The surface that this nanobody covers on its target, an FeS cluster biogenesis domain-containing protein from Lactobacillaceae, is assembled from loops, strands and a short stretch of helix, with nonpolar side chains lying among acidic ones.

Target sequence: MKIEVTEQAQAKLEKYVEADKKILLDLDDGFGRYSDEGTCALLTKFRILVLDEGADLSDYSVHLESPIGTIYFKDSAKAFLDDGMSLKVDPKTQLLVFSNTKEIIDKSVNIIDAK

Starting nanobody: QVQLVESGGGLVQAGGSLRLSCAASGRITRILTMGWYRQAPGKQRELVAAINFADEIKYGDFVKGRFTISRGNAKNTVYLQMNSLSVEDTAVYYCAAVFVEPSSDGDIYSISDPYWGQGTQVTVSS

Structure prediction before any mutation:
């Protein structure tokens, strides 16, 4: 399964790829292994989660092939996936935008380096 | 344009039960998370129960098996069955939800900020 990653989006991630980090396109809804649990008004939101090479990826068995290598995605969110997914950069905000063929899914995807 | 309408609050004796309902209305592409939060006077708002689009469920630690969240047949409705209520459960209970919704342009959809209902009072008497 493939995801388009534009050259501008690749540029935001290249230092992590060069450092052999794991790149996750992660739906953070408070239910996952790496979710923060401290906020009483928890938001549901996509993020790029950056993890160390040895991190536990057992919940992230969906692999998206991209120009920067494998992007990991959790099985529970696979309903968002289709054949026309993309990560792009909004030229006004400089934030990552995650889309599929049906919709822009999240127009403000932050990069979180959790080490 | 999205509204959350709560019902089912009220006065109940300790040891009693209540069932709260919340229905979302408006233009919604899909529901990502719905749940219940509560706030007692002088305290911070806290999670009671939430359910996500994949039917994963989370409860606040104080629930201890007494409350059950469920989703209605229409998927835009959640319920909170509250059993074995005590005076410490007295609070305003808020429905909250996050959706994928259309932008003002109508051509762009995105994950929303959280929507909150007006709240429903639950009062547990001794």
């Amino acid at each position: 399964m493939k995801i388009e990653v534009t050259e501008q989006a690749q540029a935001k991630l290249e230092k992590y790829v060069e450092a052999d980090k794991k790149i996750l396109l992660d739906l953070d809804d408070g239910f996952g292994r790496y979710s923060d649990e401290g906020t009483c008004a928890l938001l549901t939101k996509f993020r790029i989660l950056v993890l160390d090479e040895g991190a536990d990826l057992s919940d992230y068995s969906v692999h998206l092939e991209s120009p920067i290598g494998t992007i990991y995605f959790k099985d529970s969110a696979k309903a968002f996936l289709d054949d026309g997914m993309s990560l792009k950069v909004d030229p006004k905000t400089q934030l990552l935008v995650f889309s599929n063929t049906k919709e822009i899914i999240d127009k403000s995807v932050n990069i979180i380096d959790a080490k | 344009q999205v509204q959350l309408v709560e019902s089912g609050g009220g006065l109940v004796q300790a040891g009693g039960s209540l069932r709260l309902s919340c229905a979302a209305s408006g233009r919604i592409t899909r529901i990502l998370t719905m749940g219940w939060y509560r706030q007692a006077p002088g305290k911070q708002r806290e999670l009671v129960a939430a359910i996500n689009f994949a039917d994963e469920i989370k409860y606040g630690d104080f629930v201890k098996g007494r409350f059950t969240i469920s989703r209605g047949n229409a998927k835009n409705t959640v319920y909170l069955q509250m059993n074995s209520l005590s005076v410490e459960d007295t609070a305003v209970y808020y429905c909250a939800a996050v959706f994928v919704e259309p932008s003002s342009d109508g051509d762009i959809y995105s994950i929303s900020d959280p929507y909150w209902g007006q709240g429903t009072q639950v009062t547990v008497s001794s």

Numbering runs sequentially along each chain, not by an antibody scheme. The target's loops contribute D29 to F31, C40 to L42, T44 and S76; its helix A79 and F80; and its strands L27, K45, F46 and E103 to D106. All structures and binding effects described here are computed rather than measured. Each round makes substitutions in the working design, the best nanobody so far.

Round 1 makes L32->V + I51->W + I111->N, one substitution in each CDR loop. The starting nanobody cannot be placed reliably on the target, so its contacts are unknown. Predicted binding deteriorates versus the working design. The variant cannot be placed either, leaving the loss unexplained.

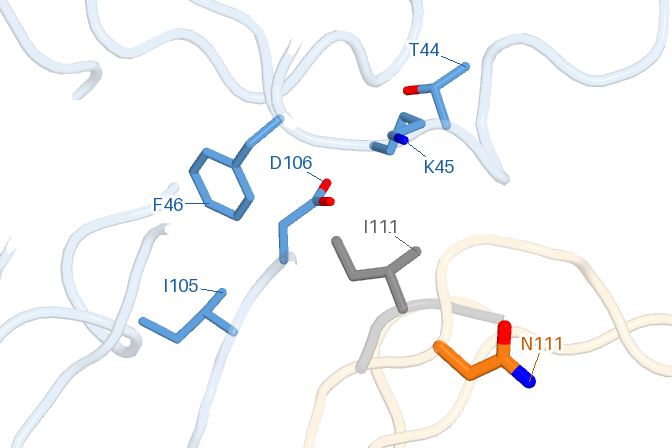
I111->N near target T44, K45, F46, I105 and D106, with the old side chain gray, the new one orange and target residues blue. These views use one predicted model apiece and draw its polar contacts as dashes; the text counts only contacts that most of the models share.

Round 2 tries R30->G + V100->F, in CDR1 and CDR3. The outcome is no real change in predicted binding. The docking remains uncertain, and the starting sequence stays.

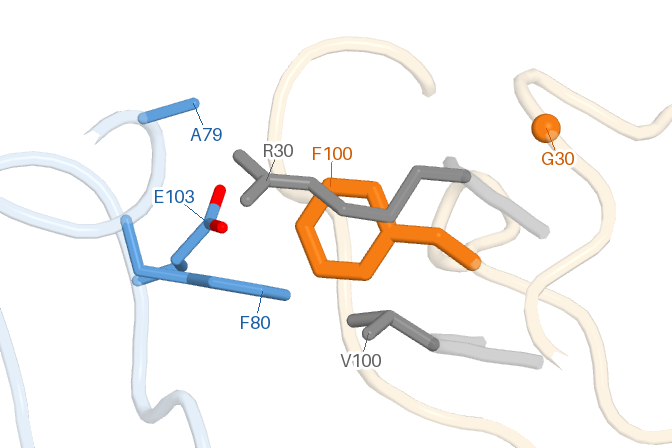
V100->F and R30->G beside target A79, F80 and E103.

Round 3 combines I51->V + N52->T + V100->D, in CDR2 and CDR3. Upon these substitutions, the complex is expected to form less readily. No dependable contacts show why, and the set is dropped.

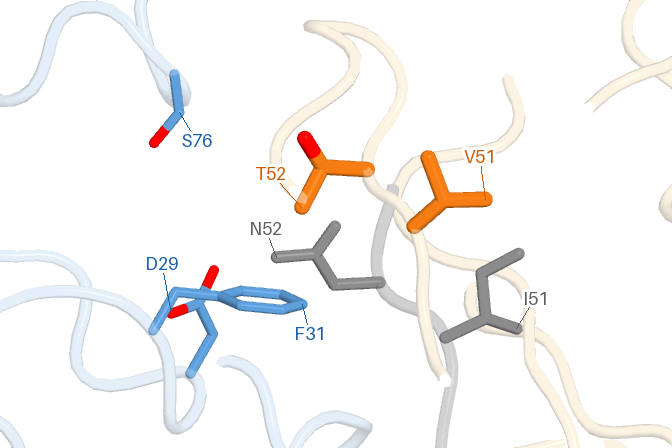
N52->T and I51->V near target D29, F31 and S76.

Round 4 spans all three loops with R30->V + K58->S + I111->Q: modelled binding deteriorates. Again there is no trustworthy structure to interpret, and nothing is kept.

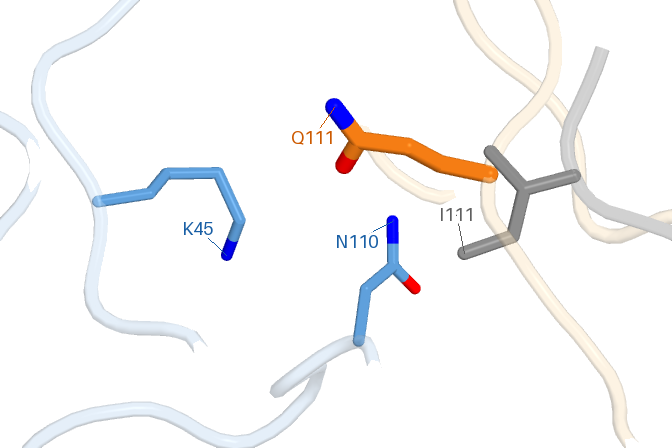
I111->Q near target K45 and N110, with the old binder overlaid on the new pose.

Round 5 makes T33->V + F53->I, in CDR1 and CDR2. The outcome is a predicted gain in binding, and the variant becomes the working design. A credible complex now emerges, in which V33 rests against target F31 and A41 while I53 grazes target S76 and A79. Trading threonine's hydroxyl for a methyl plausibly suits the nonpolar loop residues, although either substitution could be responsible.

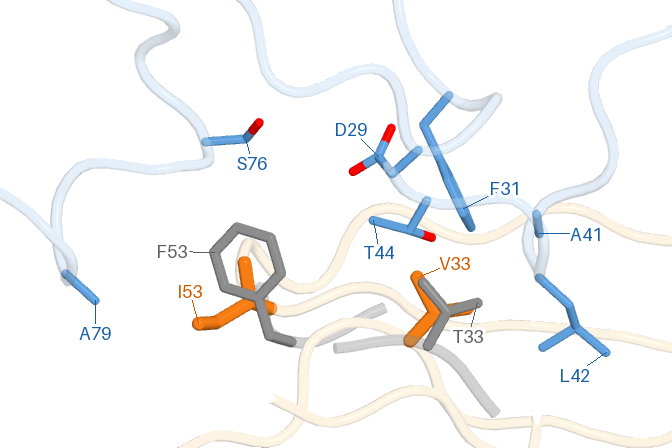
T33->V and F53->I among target F31, A41, S76 and A79.

Round 6 introduces I57->T + V100->F + S103->D. In CDR2, I57 brushes target F31; in CDR3, V100 lies against target F80 and S103 has no lasting partner. The complex is predicted to form more readily, and all three substitutions are kept. F100 reaches target E103 and I105 as well as F80, and framework Y37 meets target A41. Since T57 and D103 add no contacts, the larger ring bridging helix and strand is the likeliest cause. It brings no predicted gain alongside R30->G in round 2, however, so context seems to matter.

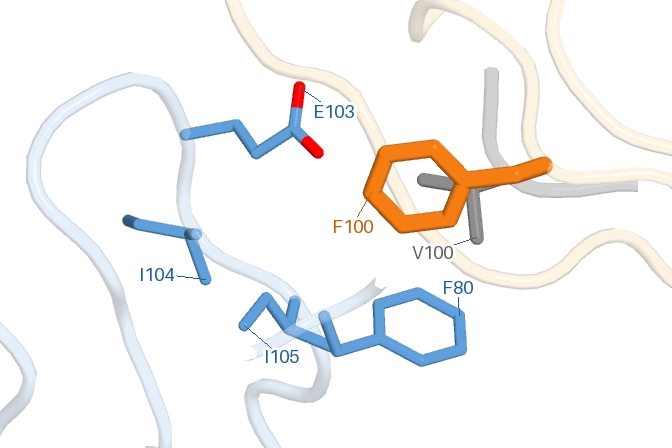
V100->F with target F80, E103, I104 and I105.

Round 7 tests N52->M + F100->M + I108->M. N52 hydrogen-bonds to target D29 and leans on F31, F100 spans helix and strand, and I108 in CDR3 touches target I104. Predicted binding deteriorates sharply, and the set is discarded. The nanobody no longer has a well-defined position, perhaps because flexible methionine replaces neither an amide's hydrogen bond nor a ring's flat face.

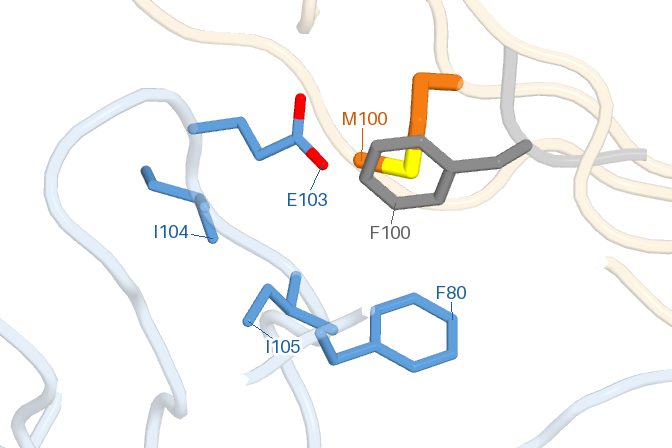
F100->M with target F80, E103, I104 and I105.

Round 8 makes N52->I + Y109->R + S110->V. Besides the N52 bond to target D29, this involves CDR3, where Y109 lies against target E103 and S110 skims target I104 and I105. The outcome is a large predicted loss, and nothing carries forward. No reliable complex remains. Arginine might in principle pair with target E103, but any such benefit fails to rescue this combination.

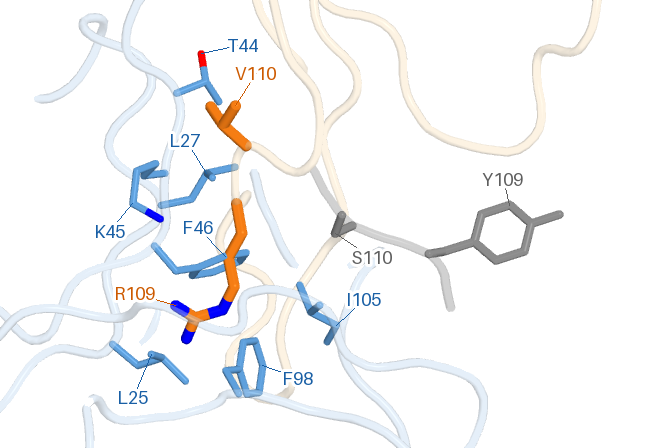
Y109->R and S110->V, overlaid on the earlier pose, near target T44, K45, F46 and I105.

Round 9 places N52->W + T57->Y in CDR2, where N52 engages target D29 and F31, and T57 only just reaches that same ring. The complex is expected to form far less readily, and the pair is rejected. Its geometry becomes uncertain; two bulky aromatics may crowd the target loop.

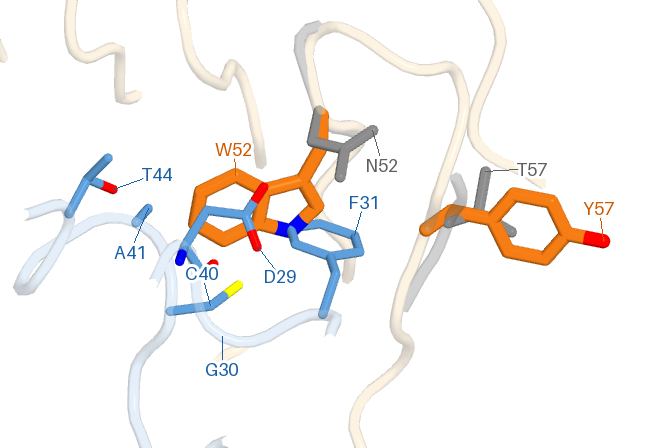
N52->W and T57->Y, overlaid on the earlier pose, near target D29, G30 and F31.

Round 10 applies I108->V + Y109->F + S110->Y to the CDR3 residues running along target E103 to I105: computed binding deteriorates, so the working design stands. F109 still meets target E103, but V108 only grazes target I104 and K107, and Y110 hardly reaches target I105. Y37 and V98 also lose target A41 and T44, respectively, suggesting a looser fit beyond the altered segment.

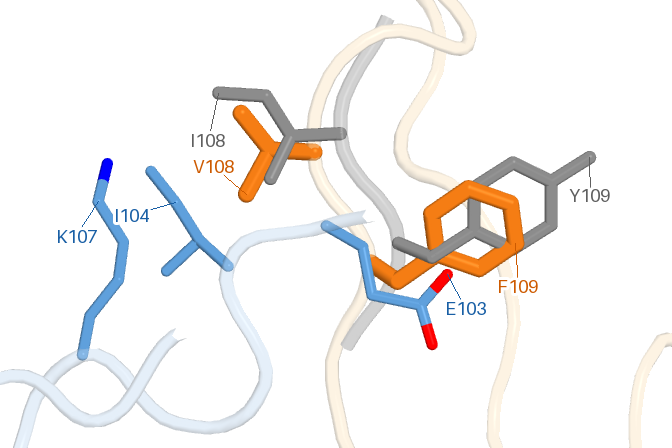
Y109->F and I108->V beside target E103, I104 and K107.

Round 11 pairs L32->F + N52->L. In CDR1, L32 nestles against target T44 and F80, while N52 bonds to target D29. The outcome is a steep fall in predicted binding, and neither is kept. The docking is unresolved. Leucine is close to asparagine in size but lacks its hydrogen-bonding amide, and phenylalanine may be too large for position 32.

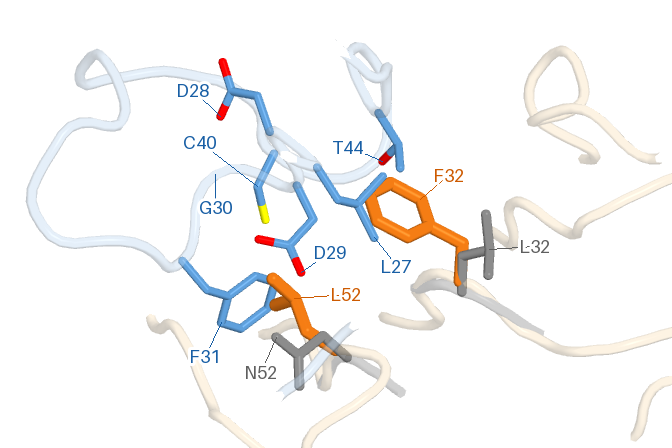
L32->F and N52->L, overlaid on the earlier pose, near target L27, D29, F31 and T44.

Round 12 makes L32->Q + N52->P + Y109->F, altering those same contacts and that of Y109 with target E103. The complex is predicted to form much less readily, and the variant is set aside. It has no dependable placement. Glutamine may be too polar beside target F80, and proline may distort CDR2.

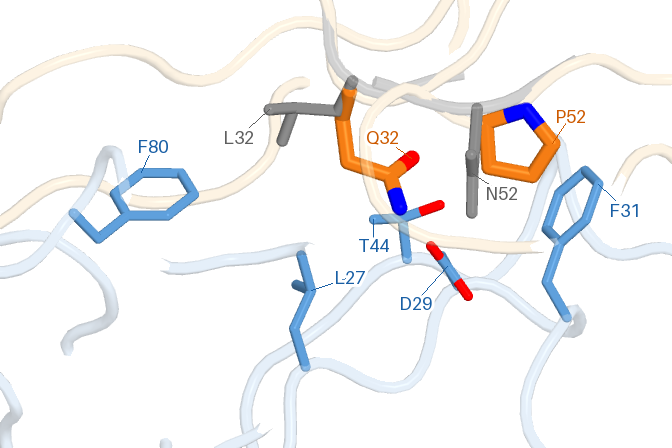
L32->Q and N52->P, overlaid on the earlier pose, near target D29, F31, T44 and F80.

Round 13 tries N52->Y + F100->D + Y109->T, at residues whose target partners include D29, F80 and E103, respectively: modelled binding deteriorates severely, and the set is dropped. No contacts can be assigned, but aspartate would remove the ring and put negative charge near target E103.

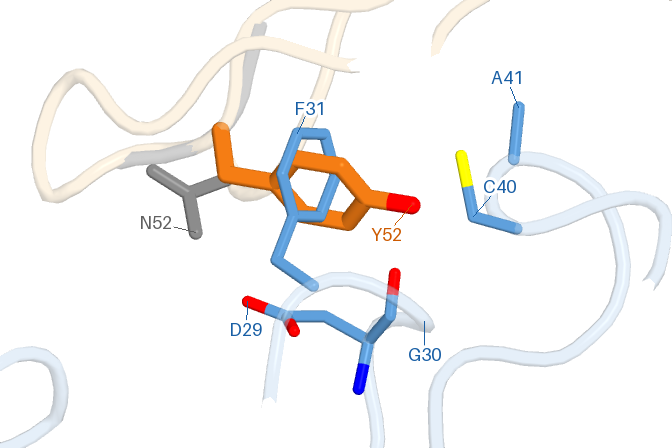
N52->Y, overlaid on the earlier pose, near target D29, G30, F31, C40 and A41.

Round 14 introduces V33->T + E56->S + F100->V. V33 and CDR2's E56 both touch target F31, E56 sits near the like-charged target D29, and F100 bridges helix and strand. The outcome is a predicted loss, leaving the working design unchanged. T33 exchanges target F31 for L42 and a hydrogen bond to T44, S56 retains target F31, and V100 keeps only target F80. Nearby, I111 shifts from target T44 to I105, and S110 meets target K107. The lost nonpolar packing probably outweighs any relief of charge repulsion.

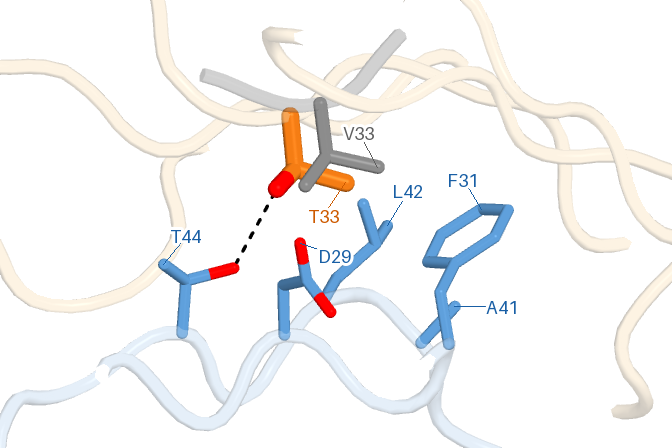
V33->T among target D29, F31, A41, L42 and T44.

Round 15 makes A54->R + E56->L + V98->Y. In CDR2, A54 touches target S76 and E56 touches target F31; in CDR3, V98 rests on target T44. The complex is expected to form far less readily, and none is retained. Without a reliable structure, crowding where small side chains become large is only a possible explanation.

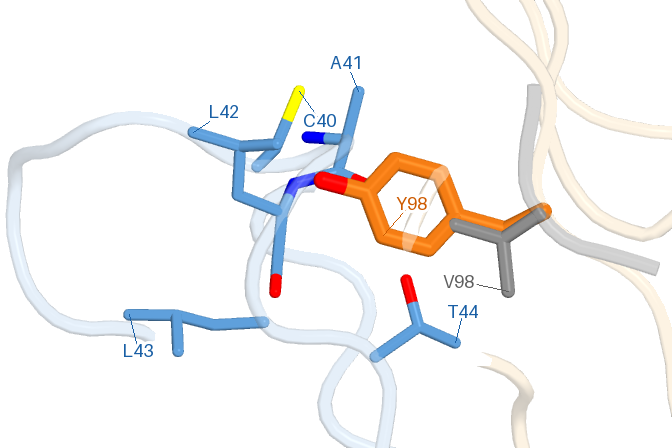
V98->Y, overlaid on the earlier pose, beside target C40 to T44.

Round 16 combines R30->Y + A54->G + F99->V. R30 forms a salt bridge with target E103, hydrogen-bonds to the backbone of target A79 and lies against F80. A54 touches target S76, and F99 in CDR3 has no steady partner. Predicted binding improves greatly, and this becomes the working design. Y30 gives up the salt bridge but keeps the backbone bond and covers both target A79 and F80. G54 eases away from target S76, while E56 gains a hydrogen bond to it and leaves target F31; Y37 loses target A41. Better packing on the helix and extra room in CDR2 may both help, but their effects are not separated.

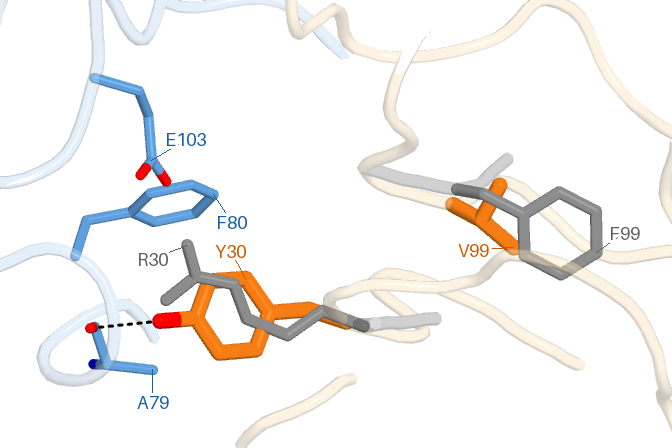
R30->Y and F99->V with target A79, F80 and E103.

Round 17 tests K58->R + F100->L + Y109->P. In CDR2, K58 bonds to the backbone of target G30 and leans on F31. F100 touches target F80, E103 and I105, and Y109 also meets E103. The outcome is a loss of predicted binding, and the set is discarded. R58 and P109 preserve the old contacts, but L100 misses target F80, and Y30 loses its bond to target A79. New packing by I53, I108 and I111 on target F80, I104 and D106, respectively, apparently does not compensate.

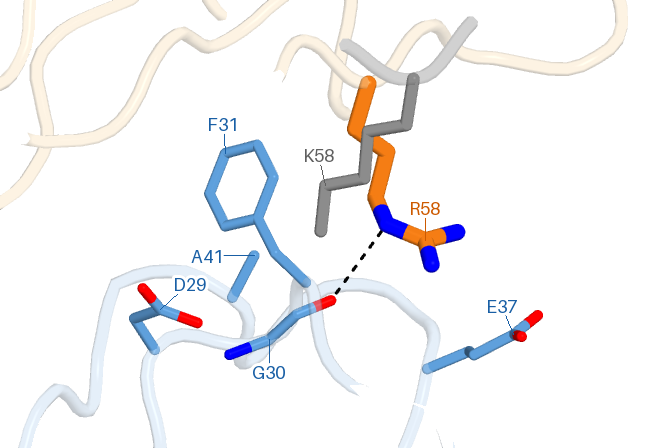
K58->R near target D29, G30, F31, E37 and A41.

The best design overall comes from round 16 and carries R30->Y + T33->V + F53->I + A54->G + I57->T + F99->V + V100->F + S103->D. It is predicted to bind far better than the starting nanobody, with moderate confidence in its modelled interface.

Final sequence: QVQLVESGGGLVQAGGSLRLSCAASGRITYILVMGWYRQAPGKQRELVAAINIGDETKYGDFVKGRFTISRGNAKNTVYLQMNSLSVEDTAVYYCAAVVFEPDSDGDIYSISDPYWGQGTQVTVSS

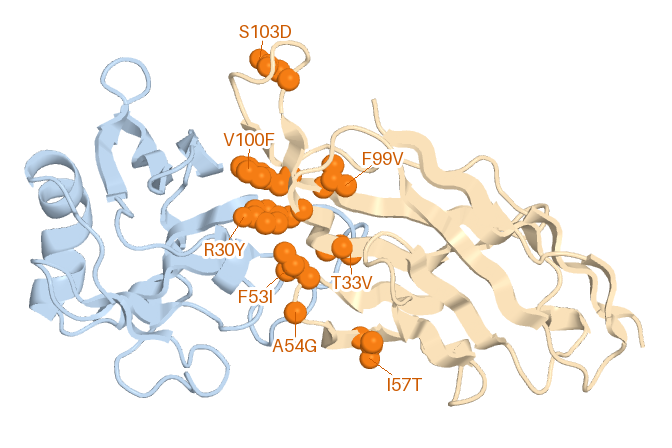
The whole final complex, with the target pale blue, the binder pale orange and side chains that differ from the start as orange spheres.

Against this target, the predictions favor broad nonpolar packing supported by hydrogen bonds. Aromatic Y30 and F100 flank target F80, with F100 extending to the strand at E103 and I105, where Y109 also lies. Aliphatic L32 fits against target T44 and F80, and V33 against target F31. Binder Y37, A96, V98, P114 and W116 surround target L42, and I111 covers target T44 and F46. In CDR2, the favored design uses polar side chains, with N52 bonding to target D29, E56 to target S76 and K58 to the backbone of target G30, and it keeps position 54 small.

The predictions argue most consistently against replacing N52, since every variant lacking it fares worse. They also disfavor sets that remove the ring at binder position 100 or add bulk at 32, 54 or 98. Because every round alters several residues, each of these preferences remains an inference.